Researcher: The target is a DUF1440 domain-containing protein from an unclassified Bdellovibrio, possibly just one domain of it.

Target sequence: MNVLFRGFWASTMATSAMTFTLFESFKRLALRERKPLPPAQITRSLTDKLHLTHKTSSEIQQEATMINHFGYGAVCGIAYALLASKVPGNAALKGGLFGLGVWAASYYGLIPALKLQPQGRHMSPQRKLMMIGTHVVWGVSLAIAEDTLKRKGTQMLDARRRY

Starting binder: MPPKSENAEIIKEFKRFMKLQIKFNLFQLKFMKELIEEDAEENGDPEEAEELIKAMEDMSAVGVTPLKVAKSDDAI

Predicted structure:
């Protein structure tokens, strides 16, 4: 399967798995730790910066959060698909490390640089562990899905089908 | 400190988000399936297309927990 379509679909499955894992983990937090999660906080910070928050319903905020959440996941998932073939080893291990890398780069680099949310090191230990764990789930799920798609229909959607 | 009514609202919003995610995934599955089927018609690879679509459908049906996703791939 073409690497872009493979990465896109794998990222969709990974981000979906991450979301469900995040929900289950969120329900196990202490009540005082059950604040809005980083994807929603990031989206709200963006609409606040654009002076649109008072004009957006909760439904519109949810749709924007989903677009941002899956869009960022898709960019990272395609990057994984492009790079993973160059690194030997177990797919789950590569994916888990990639997920940790994405978590670190996002929460200690990109998000603070854009001033969208406090850095990950300012997050409570309980919420931080939850976010680290869910990014590992994301990375492992991404890698397993990408590897499965790579092995099936190897020329499918490939512009290089010898013609 | 969030009151119990704020917590219930956050849970409700989270559940709505997951339902929206399911709709998004079904749309993407339909889109990808159509592209794969067209590619197979042009290039004569119906068995590969069927296997690939089945794998994508199985991922969609299983994939709400990391254990189910990992277990499914280990079986392969």
């Amino acid at each position: 399967m073409n690497v872009l379509f493979r990465g896109f679909w794998a990222s969709t499955m990974a981000t979906s798995a991450m979301t469900f894992t995040l929900f289950e983990s969120f329900k196990r937090l202490a009540l005082r730790e059950r604040k809005p999660l980083p994807p929603a906080q990031i989206t709200r910070s963006l609409t606040d910066k654009l002076h649109l928050t008072h004009k957006t319903s909760s439904e519109i905020q949810q749709e924007a959060t989903m677009i941002n959440h899956f869009g960022y996941g898709a960019v990272c998932g395609i990057a994984y698909a492009l790079l993973a073939s160059k690194v030997p080893g177990n797919a789950a291990l590569k994916g888990g490390l990639f997920g940790l890398g994405v978590w670190a780069a996002s929460y200690y680099g990109l998000i603070p640089a854009l001033k969208l949310q406090p850095q990950g090191r300012h997050m409570s230990p309980q919420r931080k562990l939850m976010m680290i764990g869910t990014h590992v789930v994301w990375g492992v799920s991404l890698a397993i899905a990408e590897d499965t798609l790579k092995r099936k229909g190897t020329q499918m959607l490939d512009a290089r089908r010898r013609y | 400190m969030p009151p119990k009514s704020e917590n219930a609202e956050i849970i409700k919003e989270f559940k709505r988000f997951m339902k929206l995610q399911i709709k998004f995934n079904l749309f993407q599955l339909k889109f990808m399936k159509e592209l794969i089927e067209e590619d197979a018609e042009e290039n004569g690879d119906p068995e590969e297309a069927e296997e690939l679509i089945k794998a994508m459908e199985d991922m969609s049906a299983v994939g709400v927990t990391p254990l189910k996703v990992a277990k499914s791939d280990d079986a392969i």

All structures and outcomes here are computed, and none has been confirmed by experiment.

The first step makes F14->M and M59->Q in the binder. F14, in helix 1, rests against target L22, F23, F26 and L37; M59, in helix 2, against target M13, A145, T148 and L149. Should this be considered a gain-of-binding variant?

Modeller: Yes, it is predicted to gain binding, and becomes the parent sequence for the next mutations. M14 keeps all but L22. Q59 hydrogen-bonds to target W9 and the A145 backbone, so an amide may suit this mostly greasy spot, though either mutation could be responsible.

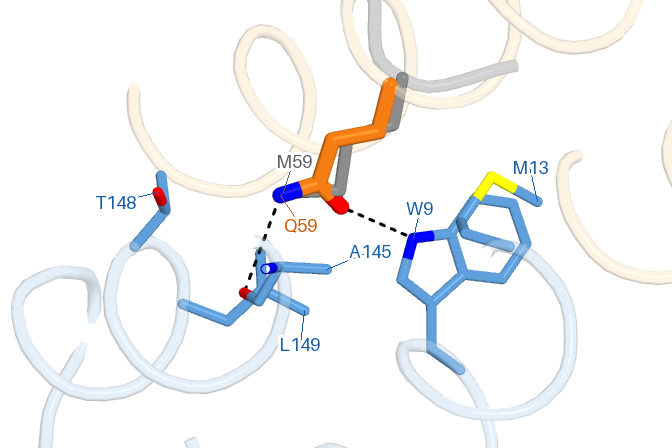
M59->Q beside target W9, M13 and A145, with the old side chain gray, the new one orange and target residues blue. These views use one predicted model apiece and draw its polar contacts as dashes; the text goes by what most predictions agree on, which may be fewer bonds.

Researcher: Next come Q21->R, I36->V and E48->D. Q21 hydrogen-bonds to target S16 and T19, I36 touches target M156 and L157, and E48 touches target G153 and M156. How would you characterise the impact on the bound state?

Modeller: The modelled bound state is destabilised, so the parent sequence stays. R21 makes neither hydrogen bond, V36 shifts to target F5, and D48 keeps only M156. Arginine may be too long for this polar site.

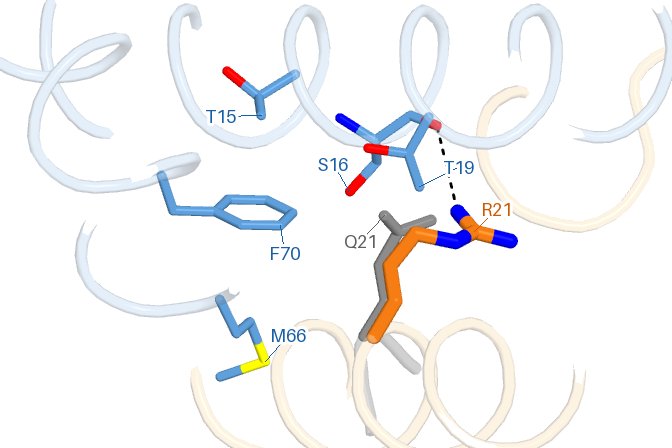
Q21->R with target S16, T19 and F70.

Researcher: N43->E changes a helix 1 residue lying against target R161, and E48->Y the one against target G153 and M156. True or false: the binder no longer binds as well as the parent sequence.

Modeller: True, it is predicted to bind far less well. E43 has no stable contact, while Y48 bonds to the target's M1 backbone. Binder I36 and D39 lose packing on target L157 and M156, perhaps disturbed by the bulky ring.

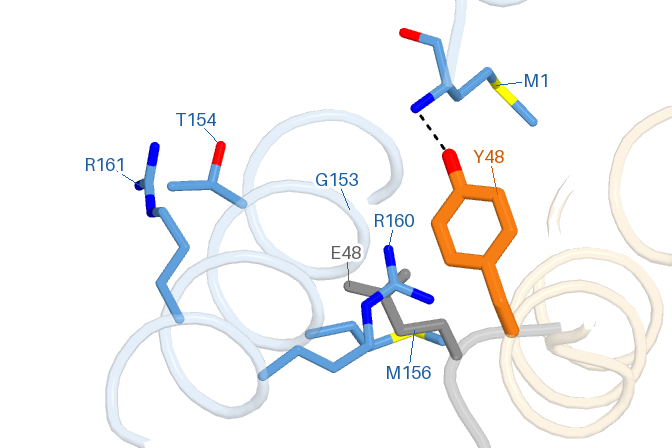
E48->Y with target M1, G153 and M156.

Researcher: R16 touches target E59 and hydrogen-bonds to target Q62; M56 lies against target M1 and W9. Do R16->K and M56->L gain binding?

Modeller: No, predicted binding is neutral, and neither is kept. K16 only grazes its neighbours, while L56 packs against target W9 and L149. Preserving charge and hydrophobicity may be enough here.

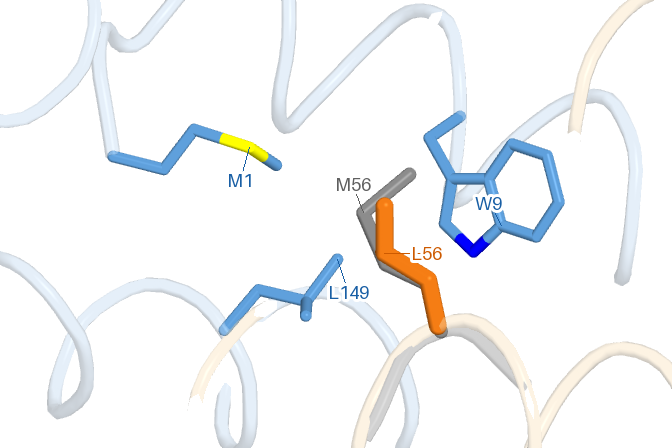
M56->L with target M1, W9 and L149.

Researcher: Now N7->R, A40->I and D45->E. N7 brushes target F26, L31 and R34, A40 brushes target M156, and D45, in the loop between helices, forms a salt bridge with target R161. What happens to the bound state?

Modeller: It is greatly destabilised in the prediction. R7 bonds to the target's L31 backbone, but I40 and E45 find no lasting partner. Losing the salt bridge may contribute, as may disturbing the loop.

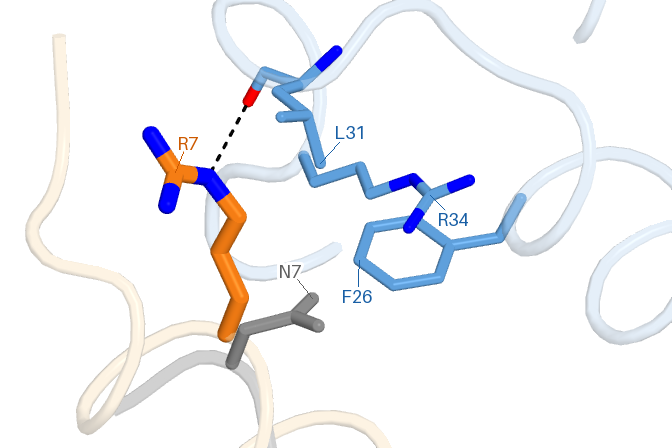
N7->R with target F26, L31 and R34.

Researcher: Take E6->R and E48->K. E6, early in helix 1, has no steady contact; E48 sits against target G153 and M156. True or false: this binds less well than the parent sequence.

Modeller: False; it is predicted to bind better, and both mutations carry forward. R6 hydrogen-bonds to the backbone of target R32 and R34, and K48 to that of target T154. Both long side chains reach target loops, and removing the acids may help too, despite basic target residues nearby.

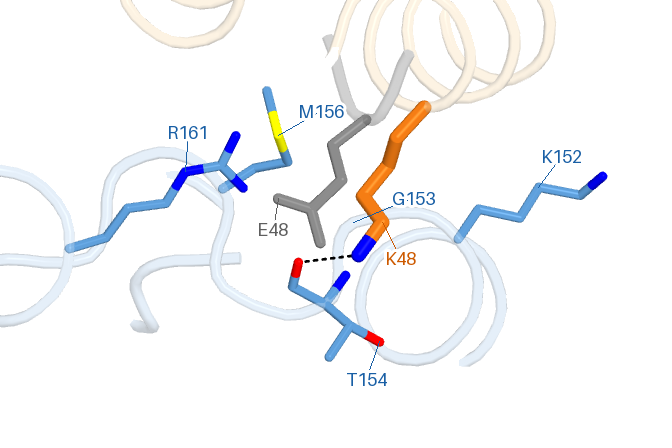
E48->K with target G153, T154 and M156.

Researcher: R6->Q changes that loop-binding arginine, L29->W a residue against target W9, and L52->S one nestled among target M1, L149, G153 and M156. Is this a gain-of-binding variant?

Modeller: No, it suffers a large predicted loss. W29 still meets W9, but Q6 loses hold of the loop and S52 hardly reaches its neighbours. Serine probably leaves a hydrophobic hollow unfilled, although the mutations' effects cannot be separated.

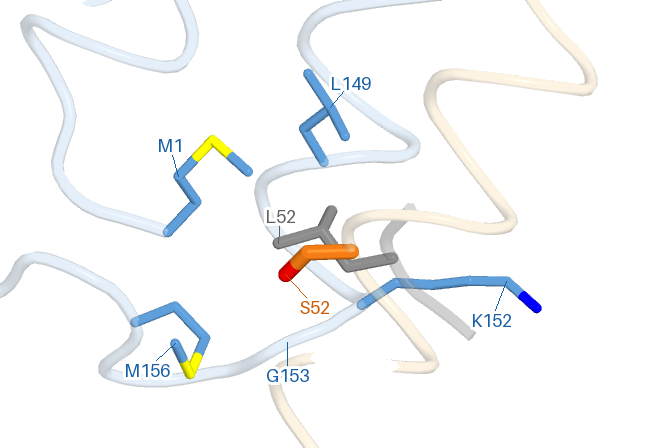
L52->S with target M1, L149 and M156.

Researcher: What about R6->E with Q59->E? R6 holds the backbone of target R32 and R34, and Q59 bonds to target W9 and the A145 backbone. How does the bound state respond?

Modeller: The computed bound state is strongly destabilised. E6 makes no steady contact. Binder E59 bonds to target W9 and T148 but loses the backbone bond, since a carboxylate cannot donate to a carbonyl. Placing charge among hydrophobic residues may also be costly.

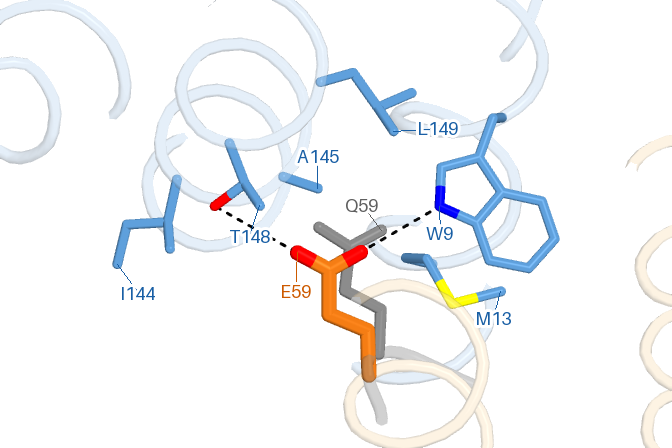
Q59->E with target W9, A145 and T148.

Researcher: R6->K alters the same loop contact, and F24->Y a helix 1 ring lying on target M66 and F70. True or false: binding falls below that of the parent sequence.

Modeller: True, it is expected to bind less well. K6 fails to hold the loop, and Y24 keeps only M66. Positive charge alone apparently cannot reproduce arginine's hydrogen bonds, though the added hydroxyl could share the blame.

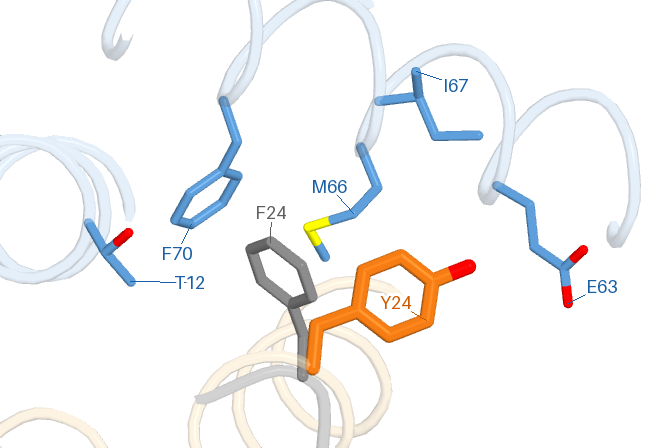
F24->Y with target M66 and F70.

Researcher: E13 hydrogen-bonds to target S58 and touches target Q62, L35 rests on target F5, and A49 skims target M156. Do E13->D, L35->F and A49->Q gain binding?

Modeller: No, they lose a great deal of predicted binding. The shorter D13 misses S58, making a backbone hydrogen bond with Q62; F35 stays on F5, and Q49 has no stable partner. Binder K48 also loses its bond to target T154. These shifts don't clearly explain so large a drop.

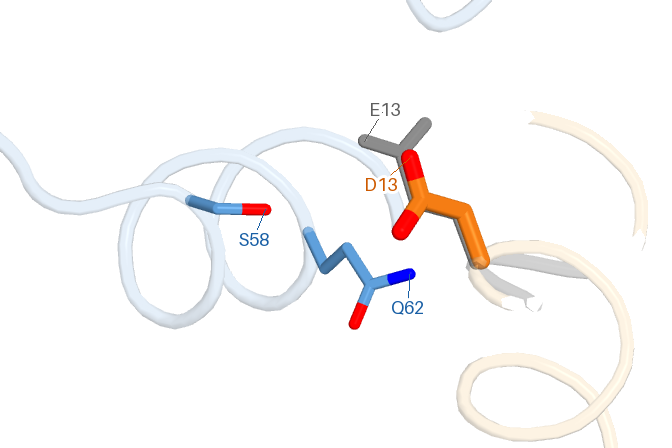
E13->D with target S58 and Q62.

Researcher: Next are Q21->L and A49->D. Q21 bonds to target T19 and packs against target S16 and F70, while A49 is just within reach of target M156. What is the impact on the bound state?

Modeller: It is severely destabilised in the model, with no reliable arrangement from which to read contacts. Leucine cannot supply the bond to T19, but both variants enlarging A49 fare badly, so that position may matter too.

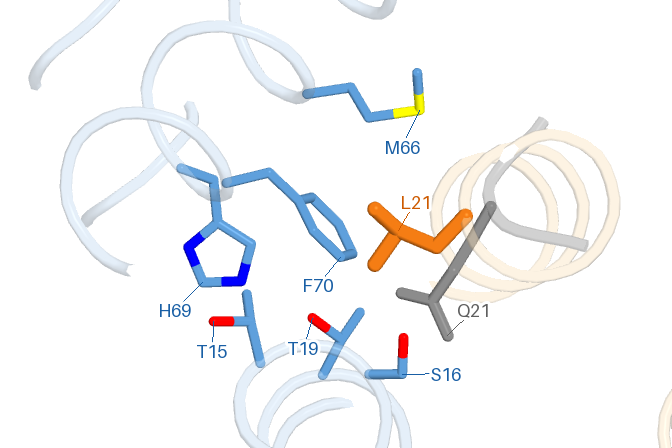
Q21->L, laid onto the parent sequence's pose, with target S16, T19 and F70.

Researcher: Consider L20->S, N43->F and Q59->V. L20 grazes target E63 and M66, N43 grazes target R161, and Q59 bonds to target W9 and A145. True or false: this no longer binds as well.

Modeller: True, predicted binding is weaker. S20 touches M66 and F43 lies against target R161 and R162, but V59 merely packs against W9. The missing hydrogen bonds plausibly outweigh the added packing.

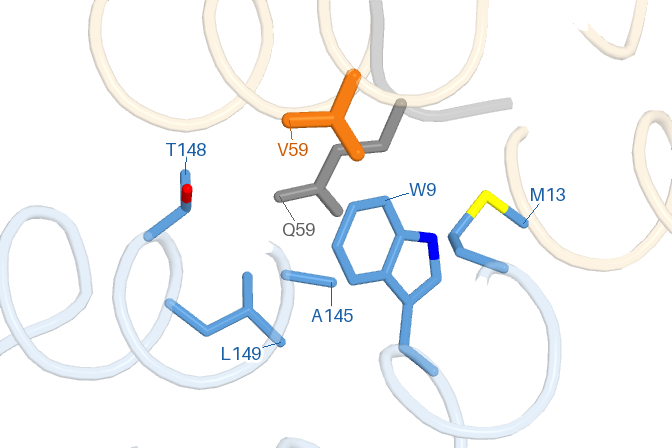
Q59->V with target W9, M13 and A145.

Researcher: M14 contacts target F23 and F26, F24 contacts target M66 and F70, and K48 bonds to the target's T154 backbone. Should M14->I, F24->Q and K48->Q count as a gain?

Modeller: No, computed binding is neutral, so the parent sequence stands. I14 adds target L37, Q24 keeps both neighbours, and Q48 retains the T154 bond. Position 48 may need a hydrogen-bond donor more than a charge.

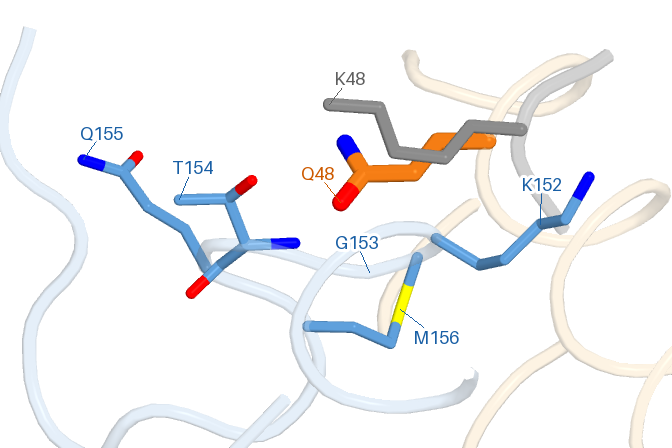
K48->Q with target G153, T154 and M156.

Researcher: R16 now touches target E59, bonds to target Q62 and forms a salt bridge with target E63. Loop residue D45 has no steady contact. How do R16->H and D45->L affect the bound state?

Modeller: It is predicted to be heavily destabilised, and the binder cannot be placed with confidence. Histidine lacks the reach and dependable charge of arginine or lysine. Alternatively, D45 may support the binder's own loop, since both variants replacing it do poorly.

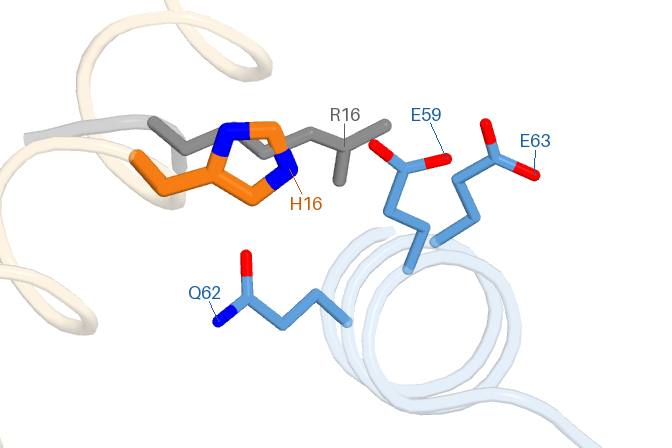
R16->H with target E59, Q62 and E63.

Researcher: Now F17->Y, G63->I and P66->L. F17 sits among target T19, F23, T65, M66 and H69. In helix 2, G63 scarcely reaches target S16, and P66 touches target F20. True or false: this binds less well than the parent sequence.

Modeller: False; modelled binding improves, making this the new parent sequence. Y17 hydrogen-bonds to H69, I63 fills space against target M13, S16 and A17, and L66 stays on F20. Replacing glycine and proline may also steady the helix, but no mutation can be credited alone.

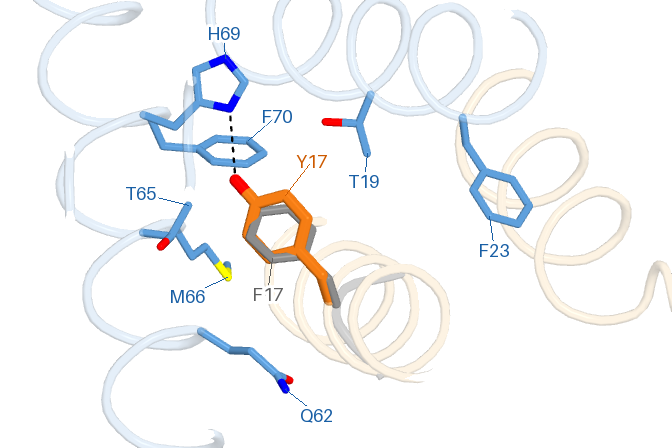
F17->Y with target T19, M66 and H69.

Researcher: P3 touches target L31, and Q21 bonds to target T19 beside target F70. Is P3->D with Q21->E a gain-of-binding variant?

Modeller: No, binding is predicted to be neutral, and neither carries forward. D3 still meets L31, while E21 bonds to target S16 as well as T19. Their hydroxyls can presumably satisfy an acid as well as an amide.

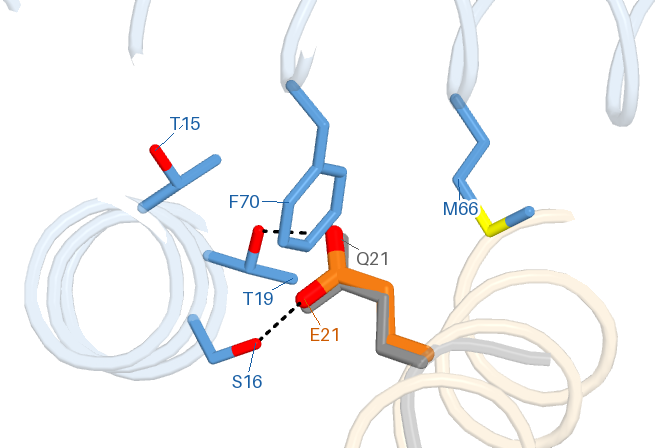
Q21->E with target S16, T19 and F70.

Researcher: Pair Q21->E, at that T19 contact, with L20->K, where leucine lies against target E63. How would you characterise the bound state?

Modeller: Essentially unaltered in the prediction, so the parent sequence remains. K20 forms a salt bridge with target E59, and E21 again bonds to target S16 and T19. The salt bridge may be too exposed to add much.

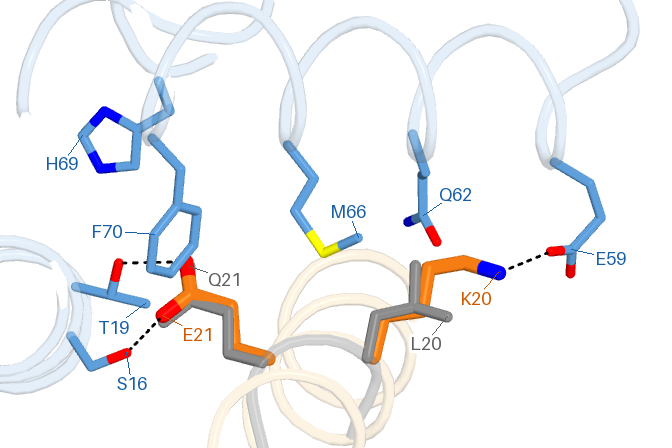
Q21->E and L20->K with target S16, T19, E59 and Q62.

Researcher: Q21->N shortens the residue bonded to target T19, and I36->L changes one touching target L157. True or false: the binder no longer binds as well.

Modeller: False; it is expected to bind just as well, though it is not adopted. N21 bonds to target S16 and T19, and L36 adds target F5. Binder Y17 loses its bond to target H69, hinting that this bond is dispensable.

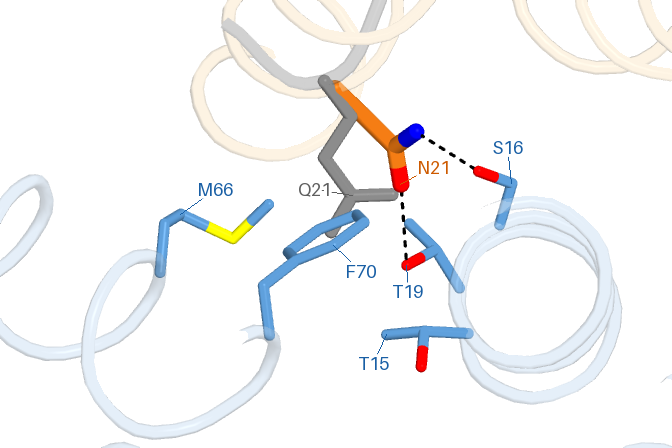
Q21->N with target S16, T19 and F70.

Researcher: N7 touches target L31 and hydrogen-bonds to target R34, while Q21 bonds to target T19. Do N7->S and Q21->E gain binding?

Modeller: No, predicted binding is neutral. S7 gives up L31 but keeps the R34 bond, and E21 bonds to target S16 and T19. Preserving the polar contacts seems sufficient.

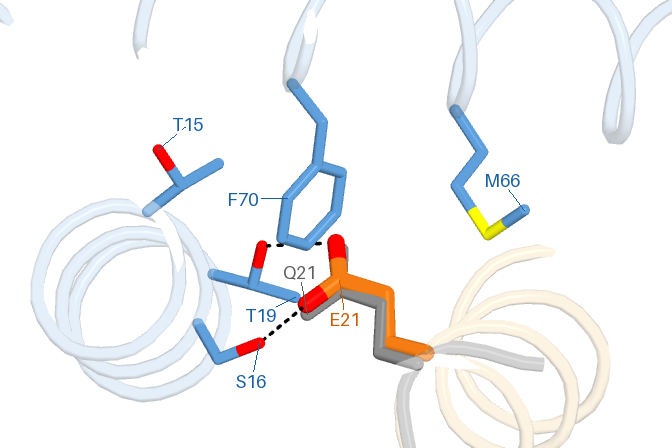
Q21->E with target S16, T19 and F70.

Researcher: Which design comes out best overall?

Modeller: The one carrying E6->R, F14->M, F17->Y, E48->K, M59->Q, G63->I and P66->L. Its interface is confidently modelled, and its predicted binding is far better than at the start.

Final binder: MPPKSRNAEIIKEMKRYMKLQIKFNLFQLKFMKELIEEDAEENGDPEKAEELIKAMEDQSAVIVTLLKVAKSDDAI

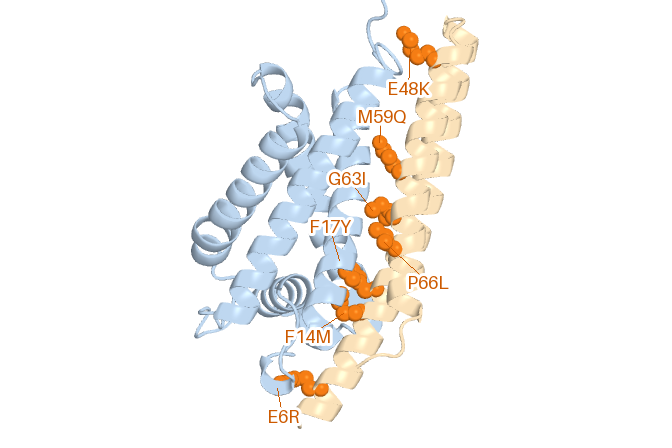
The final complex, with the target pale blue, the binder pale orange and side chains that differ from the start as orange spheres.

Researcher: What does this target want from a binder?

Modeller: With the caution that mutations always came in groups, the predictions favor hydrophobic packing supported by well-placed hydrogen bonds. Binder positions 14, 52, 56, 63 and 66 suit methionine, leucine or isoleucine, covering target residues such as W9, M13, F20, F23 and L149, with an aromatic ring at 17 beside target M66 and H69.

They also favor arginine at 6 and lysine or glutamine at 48 for the target's loop backbones, a long basic residue at 16 for its acidic patch, glutamine at 59 for target W9 and A145, and glutamine, glutamate or asparagine at 21 for target T19.

They argue against replacing R6, shrinking L52, enlarging A49 or altering D45, and against arginine or leucine at 21, aspartate or tyrosine at 48, and glutamate or valine at 59.